# Antibody mutations against a Sulfolobaceae antibiotic biosynthesis monooxygenase

The antibody Fv covers a surface of this monooxygenase that combines a largely hydrophobic helical face, an adjacent strand and a loop rich in charged residues. All structures and binding outcomes here come from prediction, and none is measured.

Target sequence: MVSAIITYKVKSEKIKDFEEKAMAMIGLLRKNAKGLNDIKLYRNVEDFTEYIIYMEWENITELMEFPFYSYFKDIMEYGSKNVLIEKPKLRILG

Starting design: VH: EVQLVESGGGLVQPGGSLRLSCAASGFTFIISMIHWVRQAPGKGLEWVAATWVATGRTTYADSVKGRFTISADTSKNTAYLQMNSLRAEDTAVYYCARDLEDTFLDLGYWGQGTLVTVSS VL: DIQMTQSPSSLSASVGDRVTITCRASQSTGYWVAWYQQKPGKAPKLLIYSDSILQSGVPSRFSGSRSGTDFTLTISSLQPEDFATYYCQQDDFPLTFGQGTKVEIK

Folding the sequences together gives this model.
């Protein structure tokens, strides 16, 4: 069991677009990702441009594979430069 | 502190082989992506290969596909570049590099490089 | 594959000058740009990532910006330690660098 977070910094005018893309990505991961045990989206109530996706995976290998799913790459490539201030940051919790 | 130390460079004839090593310390190796980037004398930077240590996935520049193999050994915290069928245009300083913490593909940490010379 | 066309290939400048280096990408989406500084005989050093985010420990006189497919590295007031070669890099595989810009003492 490995937990990880991805931190996103979103352009203020693109909040709705980000949330739509994030929920689409989460839906596809829940349906298709091998080894995904839990995934949740959180927003910082003190900074509405900051989001965290929390994930739990069976192991580190399956966690590190998820960025290479074609639907994840498609959503990230299309949306990341249009909605994000910077690249997402991945932090593995243990 | 993050350290990357390359070794294994040297003089080799065209068609020969050489294996470079990149000894890593000061970070969690298994969650990292390791890159090789080369620089021919007096020229710019050229990305060569990358490996995702945890998954063993690899990707290569077209100029080295089929000839070079990147790999990693987690028990030794070491990445490798096996170079076969070497050509004169492979002459370069070879750098080992690691992604910036928390982000991929921003090469935040670099070794000092090892020189490979391919000549008759 | 994304190509990065960097200009100028070299420039001469004096301490205190504002210096601007440009990279143009062959595609409009799908990547972020980083900037590196390299001094003779040394490995490259990351300056800027995600188009415009300053790496820790890099002086605030360095900045990066994007307009469409044009990416700019700016040094607001050139210092003696800034004489080096600078490279842009796009981050979609295969990674590609610009050809480099050598900044020399005038």
């Amino acid at each position: 069991m490995v937990s990880a977070i991805i931190t996103y910094k979103v352009k203020s005018e693109k909040i709705k677009d980000f949330e739509e893309k994030a929920m689409a990505m989460i839906g596809l991961l829940r349906k298709n990702a091998k080894g995904l045990n839990d995934i949740k989206l959180y927003r910082n109530v003190e900074d509405f441009t900051e989001y965290i996706i929390y994930m739990e995976w069976e192991n580190i290998t399956e966690l590190m594979e998820f960025p290479f799913y074609s639907y994840f790459k498609d959503i990230m490539e299309y949306g990341s430069k249009n909605v994000l201030i910077e690249k997402p940051k991945l932090r593995i919790l243990g | 502190e993050v350290q990357l130390v390359e070794s294994g460079g040297g003089l080799v004839q065209p068609g020969g082989s050489l294996r470079l090593s990149c000894a890593a310390s000061g970070f969690t190796f298994i969650i990292s992506m390791i890159h090789w980037v080369r620089q021919a004398p007096g020229k710019g930077l050229e990305w060569v290969a990358a490996t995702w240590v945890a998954t063993g996935r690899t990707t290569y520049a077209d100029s080295v596909k089929g000839r070079f193999t990147i790999s990693a050994d987690t028990s030794k915290n070491t990445a490798y570049l096996q170079m076969n069928s070497l050509r004169a245009e492979d002459t370069a300083v070879y750098y080992c590099a690691r992604d910036l913490e928390d982000t991929f593909l921003d090469l935040g940490y670099w070794g000092q490089g090892t020189l490979v010379t391919v000549s008759s | 594959d994304i190509q990065m066309t960097q200009s100028p290939s070299s420039l001469s400048a004096s301490v205190g000058d504002r210096v601007t280096i440009t990279c143009r990408a062959s595609q409009s989406t799908g990547y972020w740009v980083a900037w590196y500084q390299q001094k003779p005989g040394k490995a490259p050093k990351l300056l800027i990532y995600s188009d415009s985010i300053l790496q820790s420990g890099v002086p605030s006189r360095f900045s990066g910006s994007r307009s469409g497919t044009d990416f700019t590295l700016t040094i607001s007031s050139l210092q003696p330690e800034d004489f080096a070669t600078y490279y842009c890099q796009q981050d979609d595989f295969p990674l590609t660098f610009g050809q480099g810009t050598k900044v020399e003492i005038k």

HC and LC denote the binder's heavy and light chains, each numbered sequentially rather than by an antibody scheme. Residues without a chain label belong to the target. Each step mutates the best design so far and is compared with it.

## Step 1: HC D102V and LC Y49F

The predicted effect is neutral. HC D102 has a salt bridge to R91, a backbone hydrogen bond with L90 and contact with K89, whereas valine only rests against L90. LC F49 loses the tyrosine's faint contact with K89. These polar interactions appear dispensable, and the starting design stays.

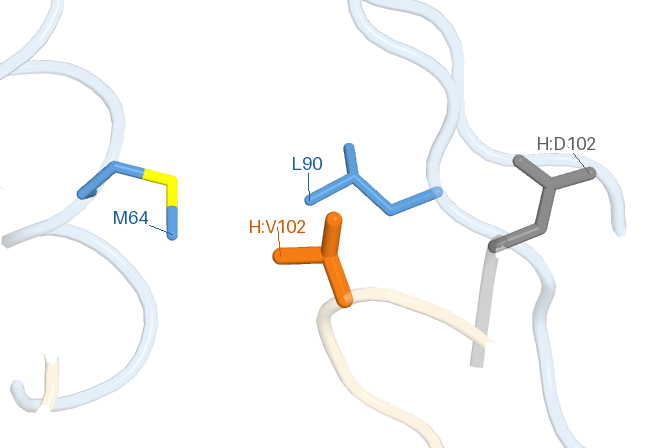
HC D102V near target M64 and L90, with the old binder overlaid on the new pose (old side chain gray, new orange, target blue). Here and below, any dashes link polar atoms that lie close in one sampled model; the discussion ignores those that don't recur across predictions.

## Step 2: HC I31V and LC S50W

This pair has a strongly negative predicted effect, leaving no reliable pose. Beforehand, HC I31 lies against I60 and I92, while LC S50 touches E86 and hydrogen-bonds to the K87 backbone. Tryptophan may be too bulky beside that loop.

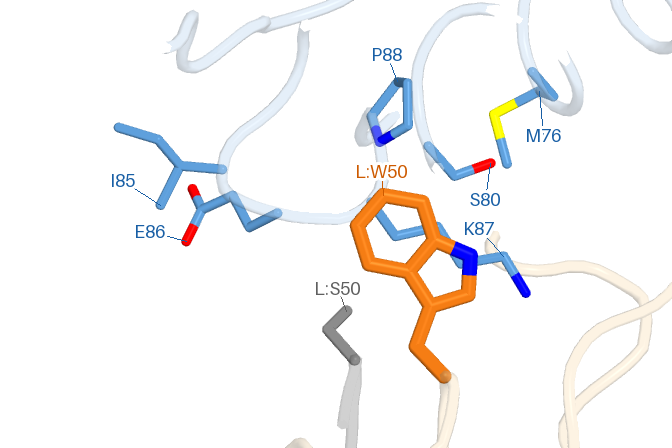
LC S50W with target M76, S80 and I85 to P88.

## Step 3: HC I31Y/E101D and LC I53T

The predicted effect is positive, and all three mutations carry forward. HC Y31 keeps the contacts with I60 and I92, hydrophobic partners suited to an aromatic ring. HC D101 brushes L90, where glutamate had no lasting contact, and LC T53 eases away from E86. HC A54 gains a backbone hydrogen bond to T61. No single mutation can be credited.

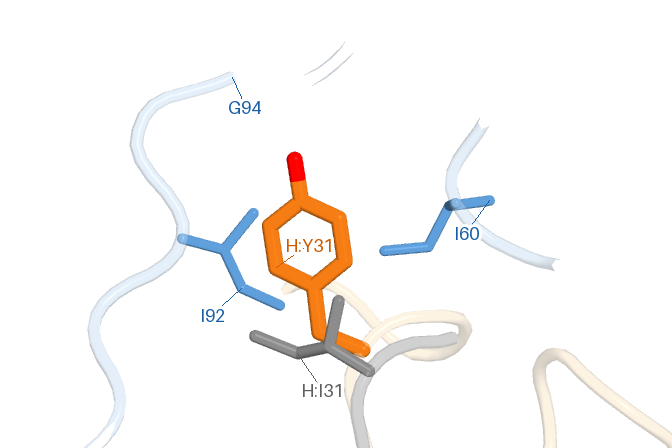
HC I31Y with target I60, I92 and G94.

## Step 4: HC T28I/Y31R/F104P

Here the predicted effect is negative. HC 28 stays off the target, and HC R31 still meets I60 and I92, though its charge may suit them poorly. HC P104 retains the backbone hydrogen bond to K87 but gives up packing on M64 and L90. LC S50 also loses its hold on E86 and K87.

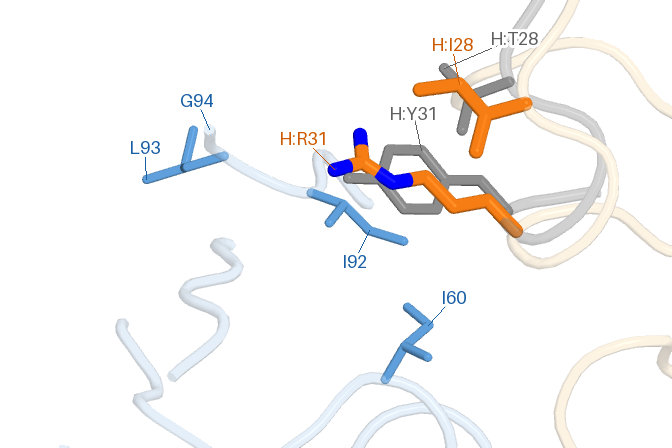
HC Y31R/T28I with target I60, I92, L93 and G94.

## Step 5: HC T55L/T103L and LC G30K

These mutations have a positive predicted effect and are retained. HC L55 extends the threonine's contacts with M64 and E65 to T61 and F68. HC L103 trades faint contacts along K87 to K89 for packing on P67 and L90. LC K30 forms a salt bridge with E77, which glycine did not reach.

The pose shifts, bringing HC F104 against M76, K87 and P88, while HC A54 loses T61 and M64. Hydrophobic coverage and charge pairing may both contribute to the gain.

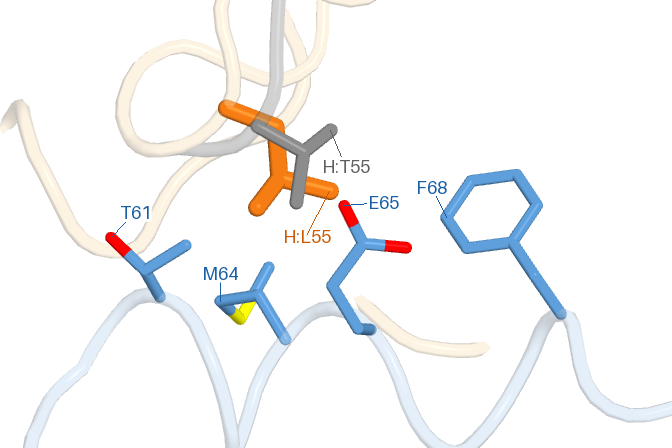
HC T55L with target T61, M64, E65 and F68.

## Step 6: HC R57Y/L103Y and LC Y31H

The predicted effect is sharply negative, with no dependable model of the complex. Tyrosine cannot reproduce the HC R57 salt bridge with E65. The mutations also replace HC L103, on P67 and L90, and LC Y31, on M76, E77 and S80, so the cause is unresolved.

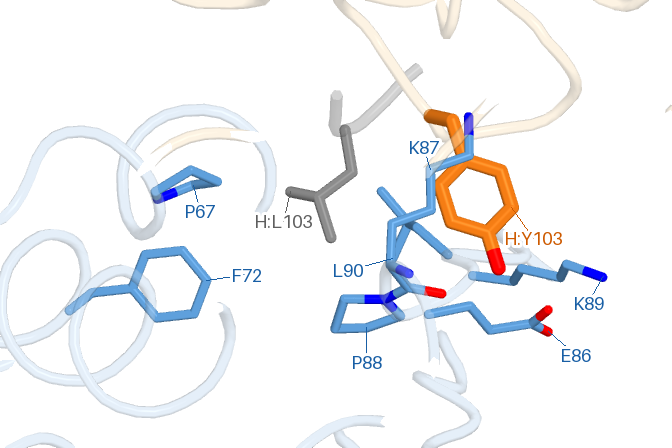
HC L103Y overlaid on the earlier design's pose, with target P67, F72 and E86 to L90.

## Step 7: HC L55R/F104I

A large negative effect is predicted. HC R55 gains a salt bridge with E65 but loses the leucine's contact with F68. HC I104 leaves M76 and P88 for K87 and K89, and LC Y31 loses M76 and S80. The new charge pair apparently cannot offset the lost packing.

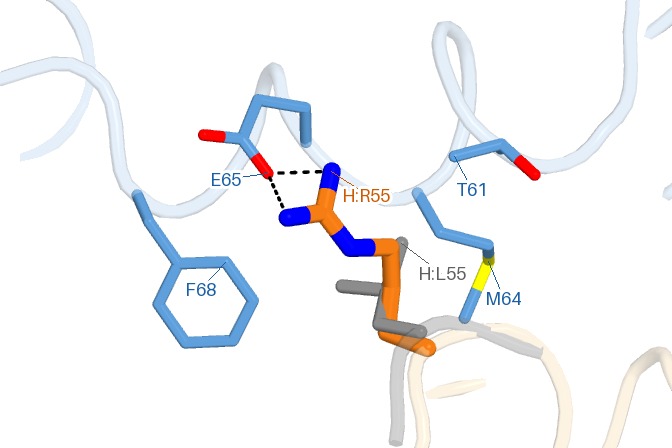
HC L55R with target T61, M64, E65 and F68.

## Step 8: HC S32Y/F104S

The pair is negative in its predicted effect. HC Y32 only grazes M64, where serine had no stable contact. HC S104 exchanges packing on M76, K87 and P88 for a backbone hydrogen bond to K87. LC D51 gains a salt bridge with K81, but LC Y31 loses M76 and E77. Reduced packing may explain the decline.

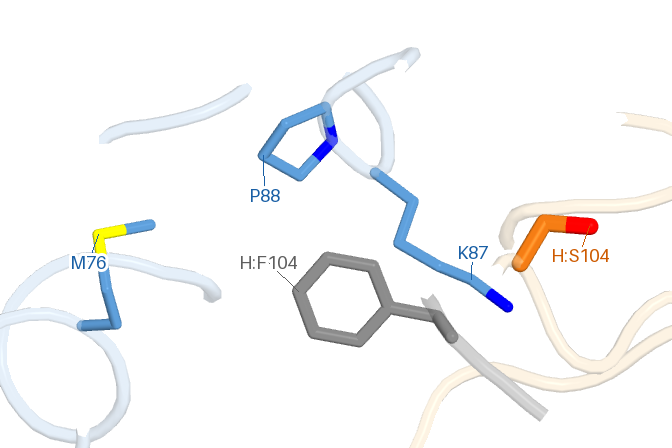
HC F104S with target M76, K87 and P88.

## Step 9: HC L55N/D106Q and LC S50H

The predicted effect is strongly negative, and the pose is uncertain. Asparagine puts a polar group where HC L55 covers M64 and F68, glutamine removes the charge pairing HC D106 with K87, and histidine may crowd the LC S50 site beside E86.

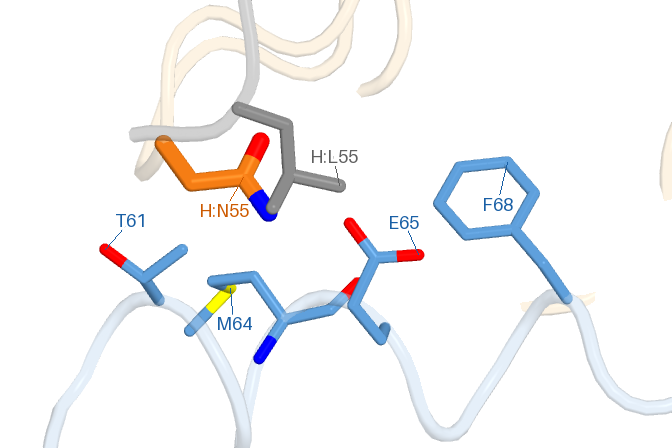
HC L55N with target T61, M64, E65 and F68.

## Step 10: HC D102F/F104S

This combination has a positive predicted effect and becomes the best design so far. HC D102 scarcely reaches L90, whereas phenylalanine sits against L63, M64, P67, L90 and I92, a hydrophobic patch spanning helix and strand. HC S104 again trades packing for a hydrogen bond to K87, and HC D101 gains one to the L90 backbone.

Because HC F104S also appears in step 8, the phenylalanine is the likelier source of the gain, although it is never tested alone.

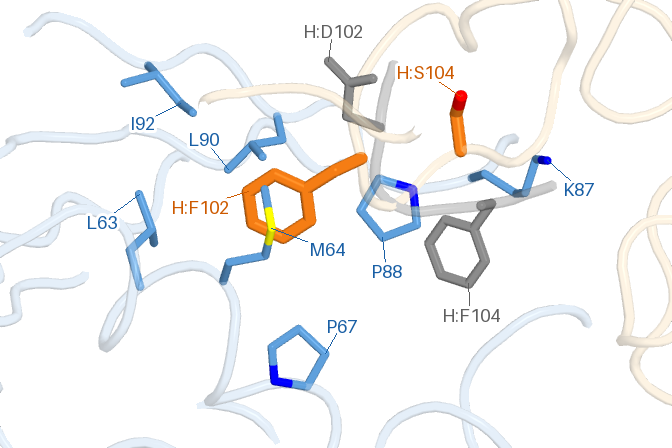
HC D102F/F104S with target L63, M64, P67, K87, P88, L90 and I92.

## Step 11: HC L105G and LC Y31G

The predicted effect is negative, yet both positions keep their contacts: HC 105 brushes K87, and LC 31 hydrogen-bonds to K81 through the backbone. Elsewhere, HC W52 loses M64, HC A54 loses I60 and HC D101 loses its bond to L90. The glycines may loosen the binding loops.

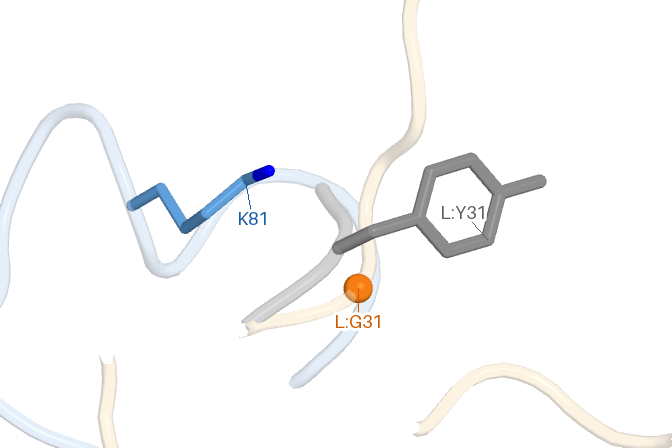
LC Y31G with target K81.

## Step 12: HC A54P/D101Y and LC Y31K

Together these have a markedly negative predicted effect. HC Y101 lies on K89 and lacks the aspartate's hydrogen bond to L90. HC P54 keeps M64 but loses I60, while LC K31 preserves the backbone bond to K81. HC F102 loses L63 and I92, suggesting that its fit depends on its neighbors.

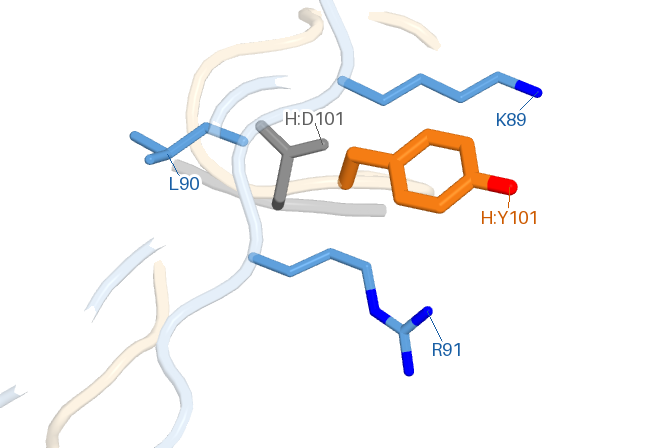
HC D101Y with target K89, L90 and R91.

## Step 13: HC S32P/F102W/L103N

The effect is predicted to be strongly negative. HC W102 keeps M64, P67 and L90 and adds F66, but loses L63 and I92. HC N103 only skims P67 and F68, where leucine covered P67 and L90, and HC P32 loses a faint contact with M64. A larger ring and a polar neighbor probably fit this patch less well.

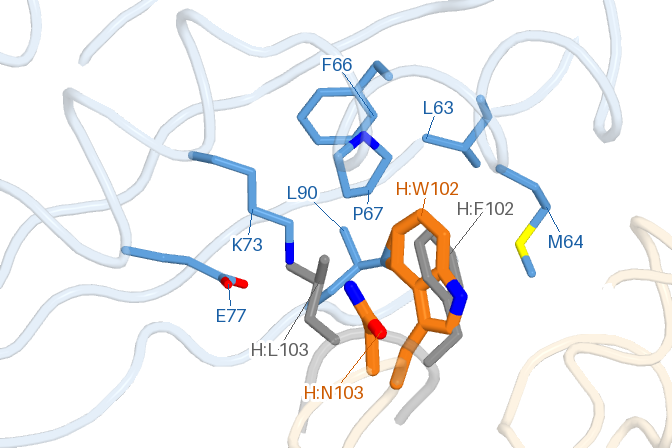
HC F102W/L103N with target L63, M64, F66, P67, K73, E77 and L90.

## Step 14: HC D101L/L103N and LC S50T

The predicted effect is large and negative. HC L101 and HC N103 both lose L90, and the asparagine hardly reaches P67. LC T50 gives up the serine's contact with E86 and hydrogen bond to K87. Weaker anchoring on both strand and loop is a plausible cause.

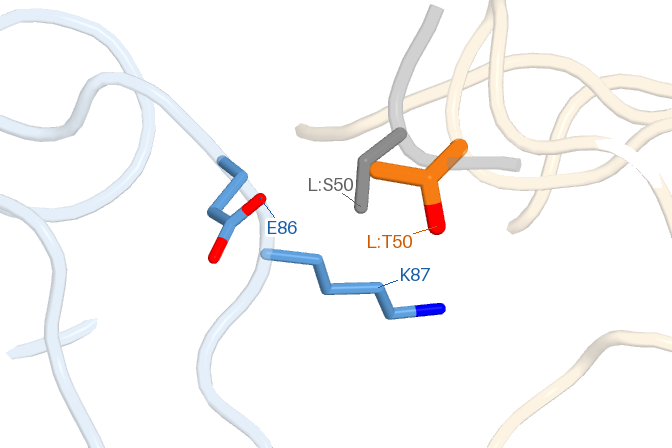
LC S50T with target E86 and K87.

## Step 15: HC S104N and LC W32S/D91E

A strongly negative effect is predicted, and no trustworthy pose emerges. LC W32 hydrogen-bonds to S80 and covers K81 and L84 to K87, an area serine cannot span. The other mutations alter two partners of K87: the LC D91 salt bridge and the site of the HC S104 backbone bond.

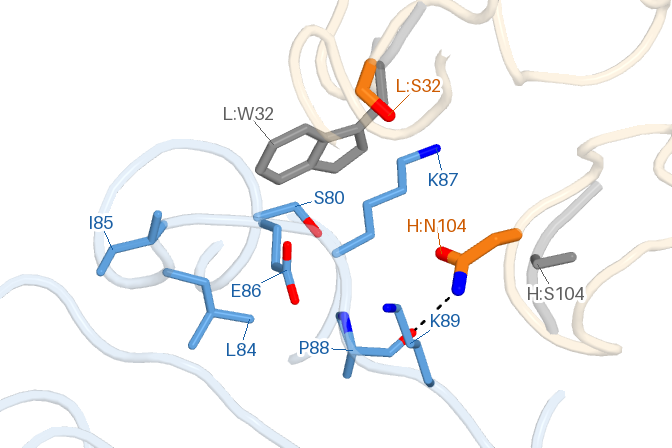
LC W32S and HC S104N with target S80 and L84 to K89.

## Step 16: HC R57T and LC S50A

The predicted effect is steeply negative, with the binder's placement uncertain. Threonine lacks the charge and reach that let HC R57 pair with E65 and lie on F68. Alanine removes the LC S50 hydroxyl, the likely donor to the K87 backbone. Either loss could matter.

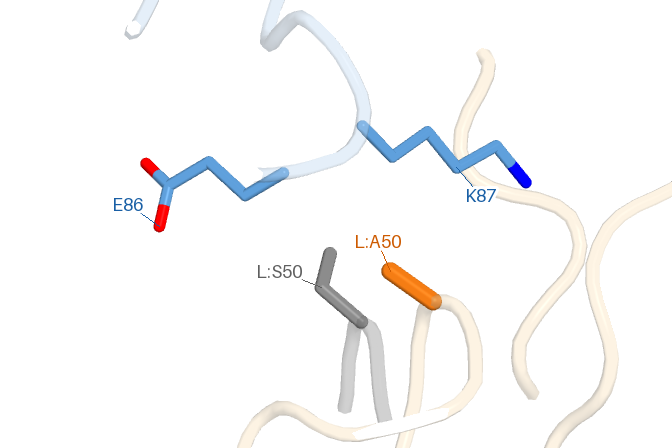
LC S50A with target E86 and K87.

## Step 17: HC I30G/L55S

These mutations have a negative predicted effect. HC 30 remains in faint contact with I60 and M64, while HC S55 keeps T61 and M64 but loses E65 and F68. HC F102 gains a backbone bond with L90 as HC D101 loses its own, and also slips off L63. Thinner coverage of the helix probably contributes.

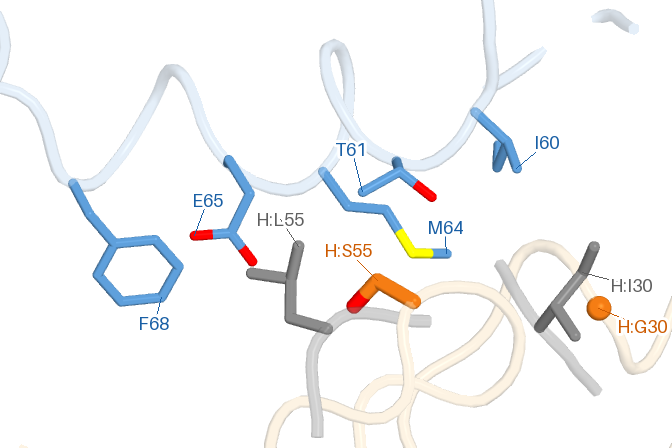
HC L55S/I30G with target I60, T61, M64, E65 and F68.

## The final design and what the target favors

The best design overall comes from step 10 and carries HC I31Y/T55L/E101D/D102F/T103L/F104S and LC G30K/I53T. Its predicted binding is far better than that of the starting design, and its interface is modelled with confidence.

Final design: VH: EVQLVESGGGLVQPGGSLRLSCAASGFTFIYSMIHWVRQAPGKGLEWVAATWVALGRTTYADSVKGRFTISADTSKNTAYLQMNSLRAEDTAVYYCARDLDFLSLDLGYWGQGTLVTVSS VL: DIQMTQSPSSLSASVGDRVTITCRASQSTKYWVAWYQQKPGKAPKLLIYSDSTLQSGVPSRFSGSRSGTDFTLTISSLQPEDFATYYCQQDDFPLTFGQGTKVEIK

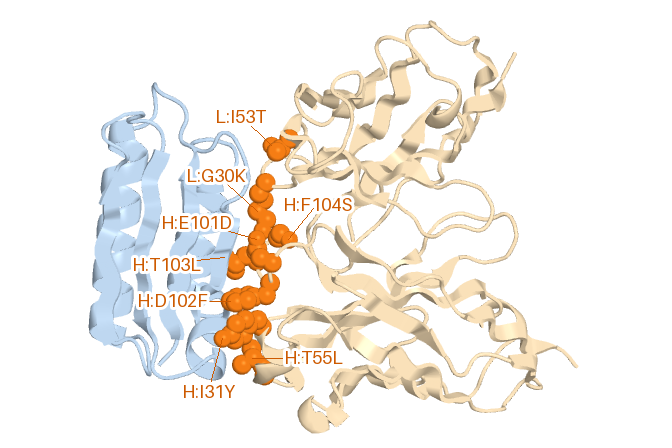
The final complex, with the target pale blue, the binder pale orange and mutated side chains as orange spheres.

The predictions favor hydrophobic coverage of the helix and adjoining strand: phenylalanine at HC 102 between L63, M64, P67, L90 and I92, leucines at HC 55 and HC 103, and tyrosine at HC 31 against I60 and I92. On the loop, they favor the broad ring of LC W32.

Around these contacts, the favored design pairs HC R57 with E65, LC K30 with E77, and both HC D106 and LC D91 with K87. The short polar side chains of LC S50 and HC D101 bond to the target backbone at K87 and L90.

Although mutations are only tested in groups, the predictions argue against polar replacements for the two leucines, substitutions at HC R57 or LC S50, larger hydrophobic residues at HC 101, and shrinking LC W32.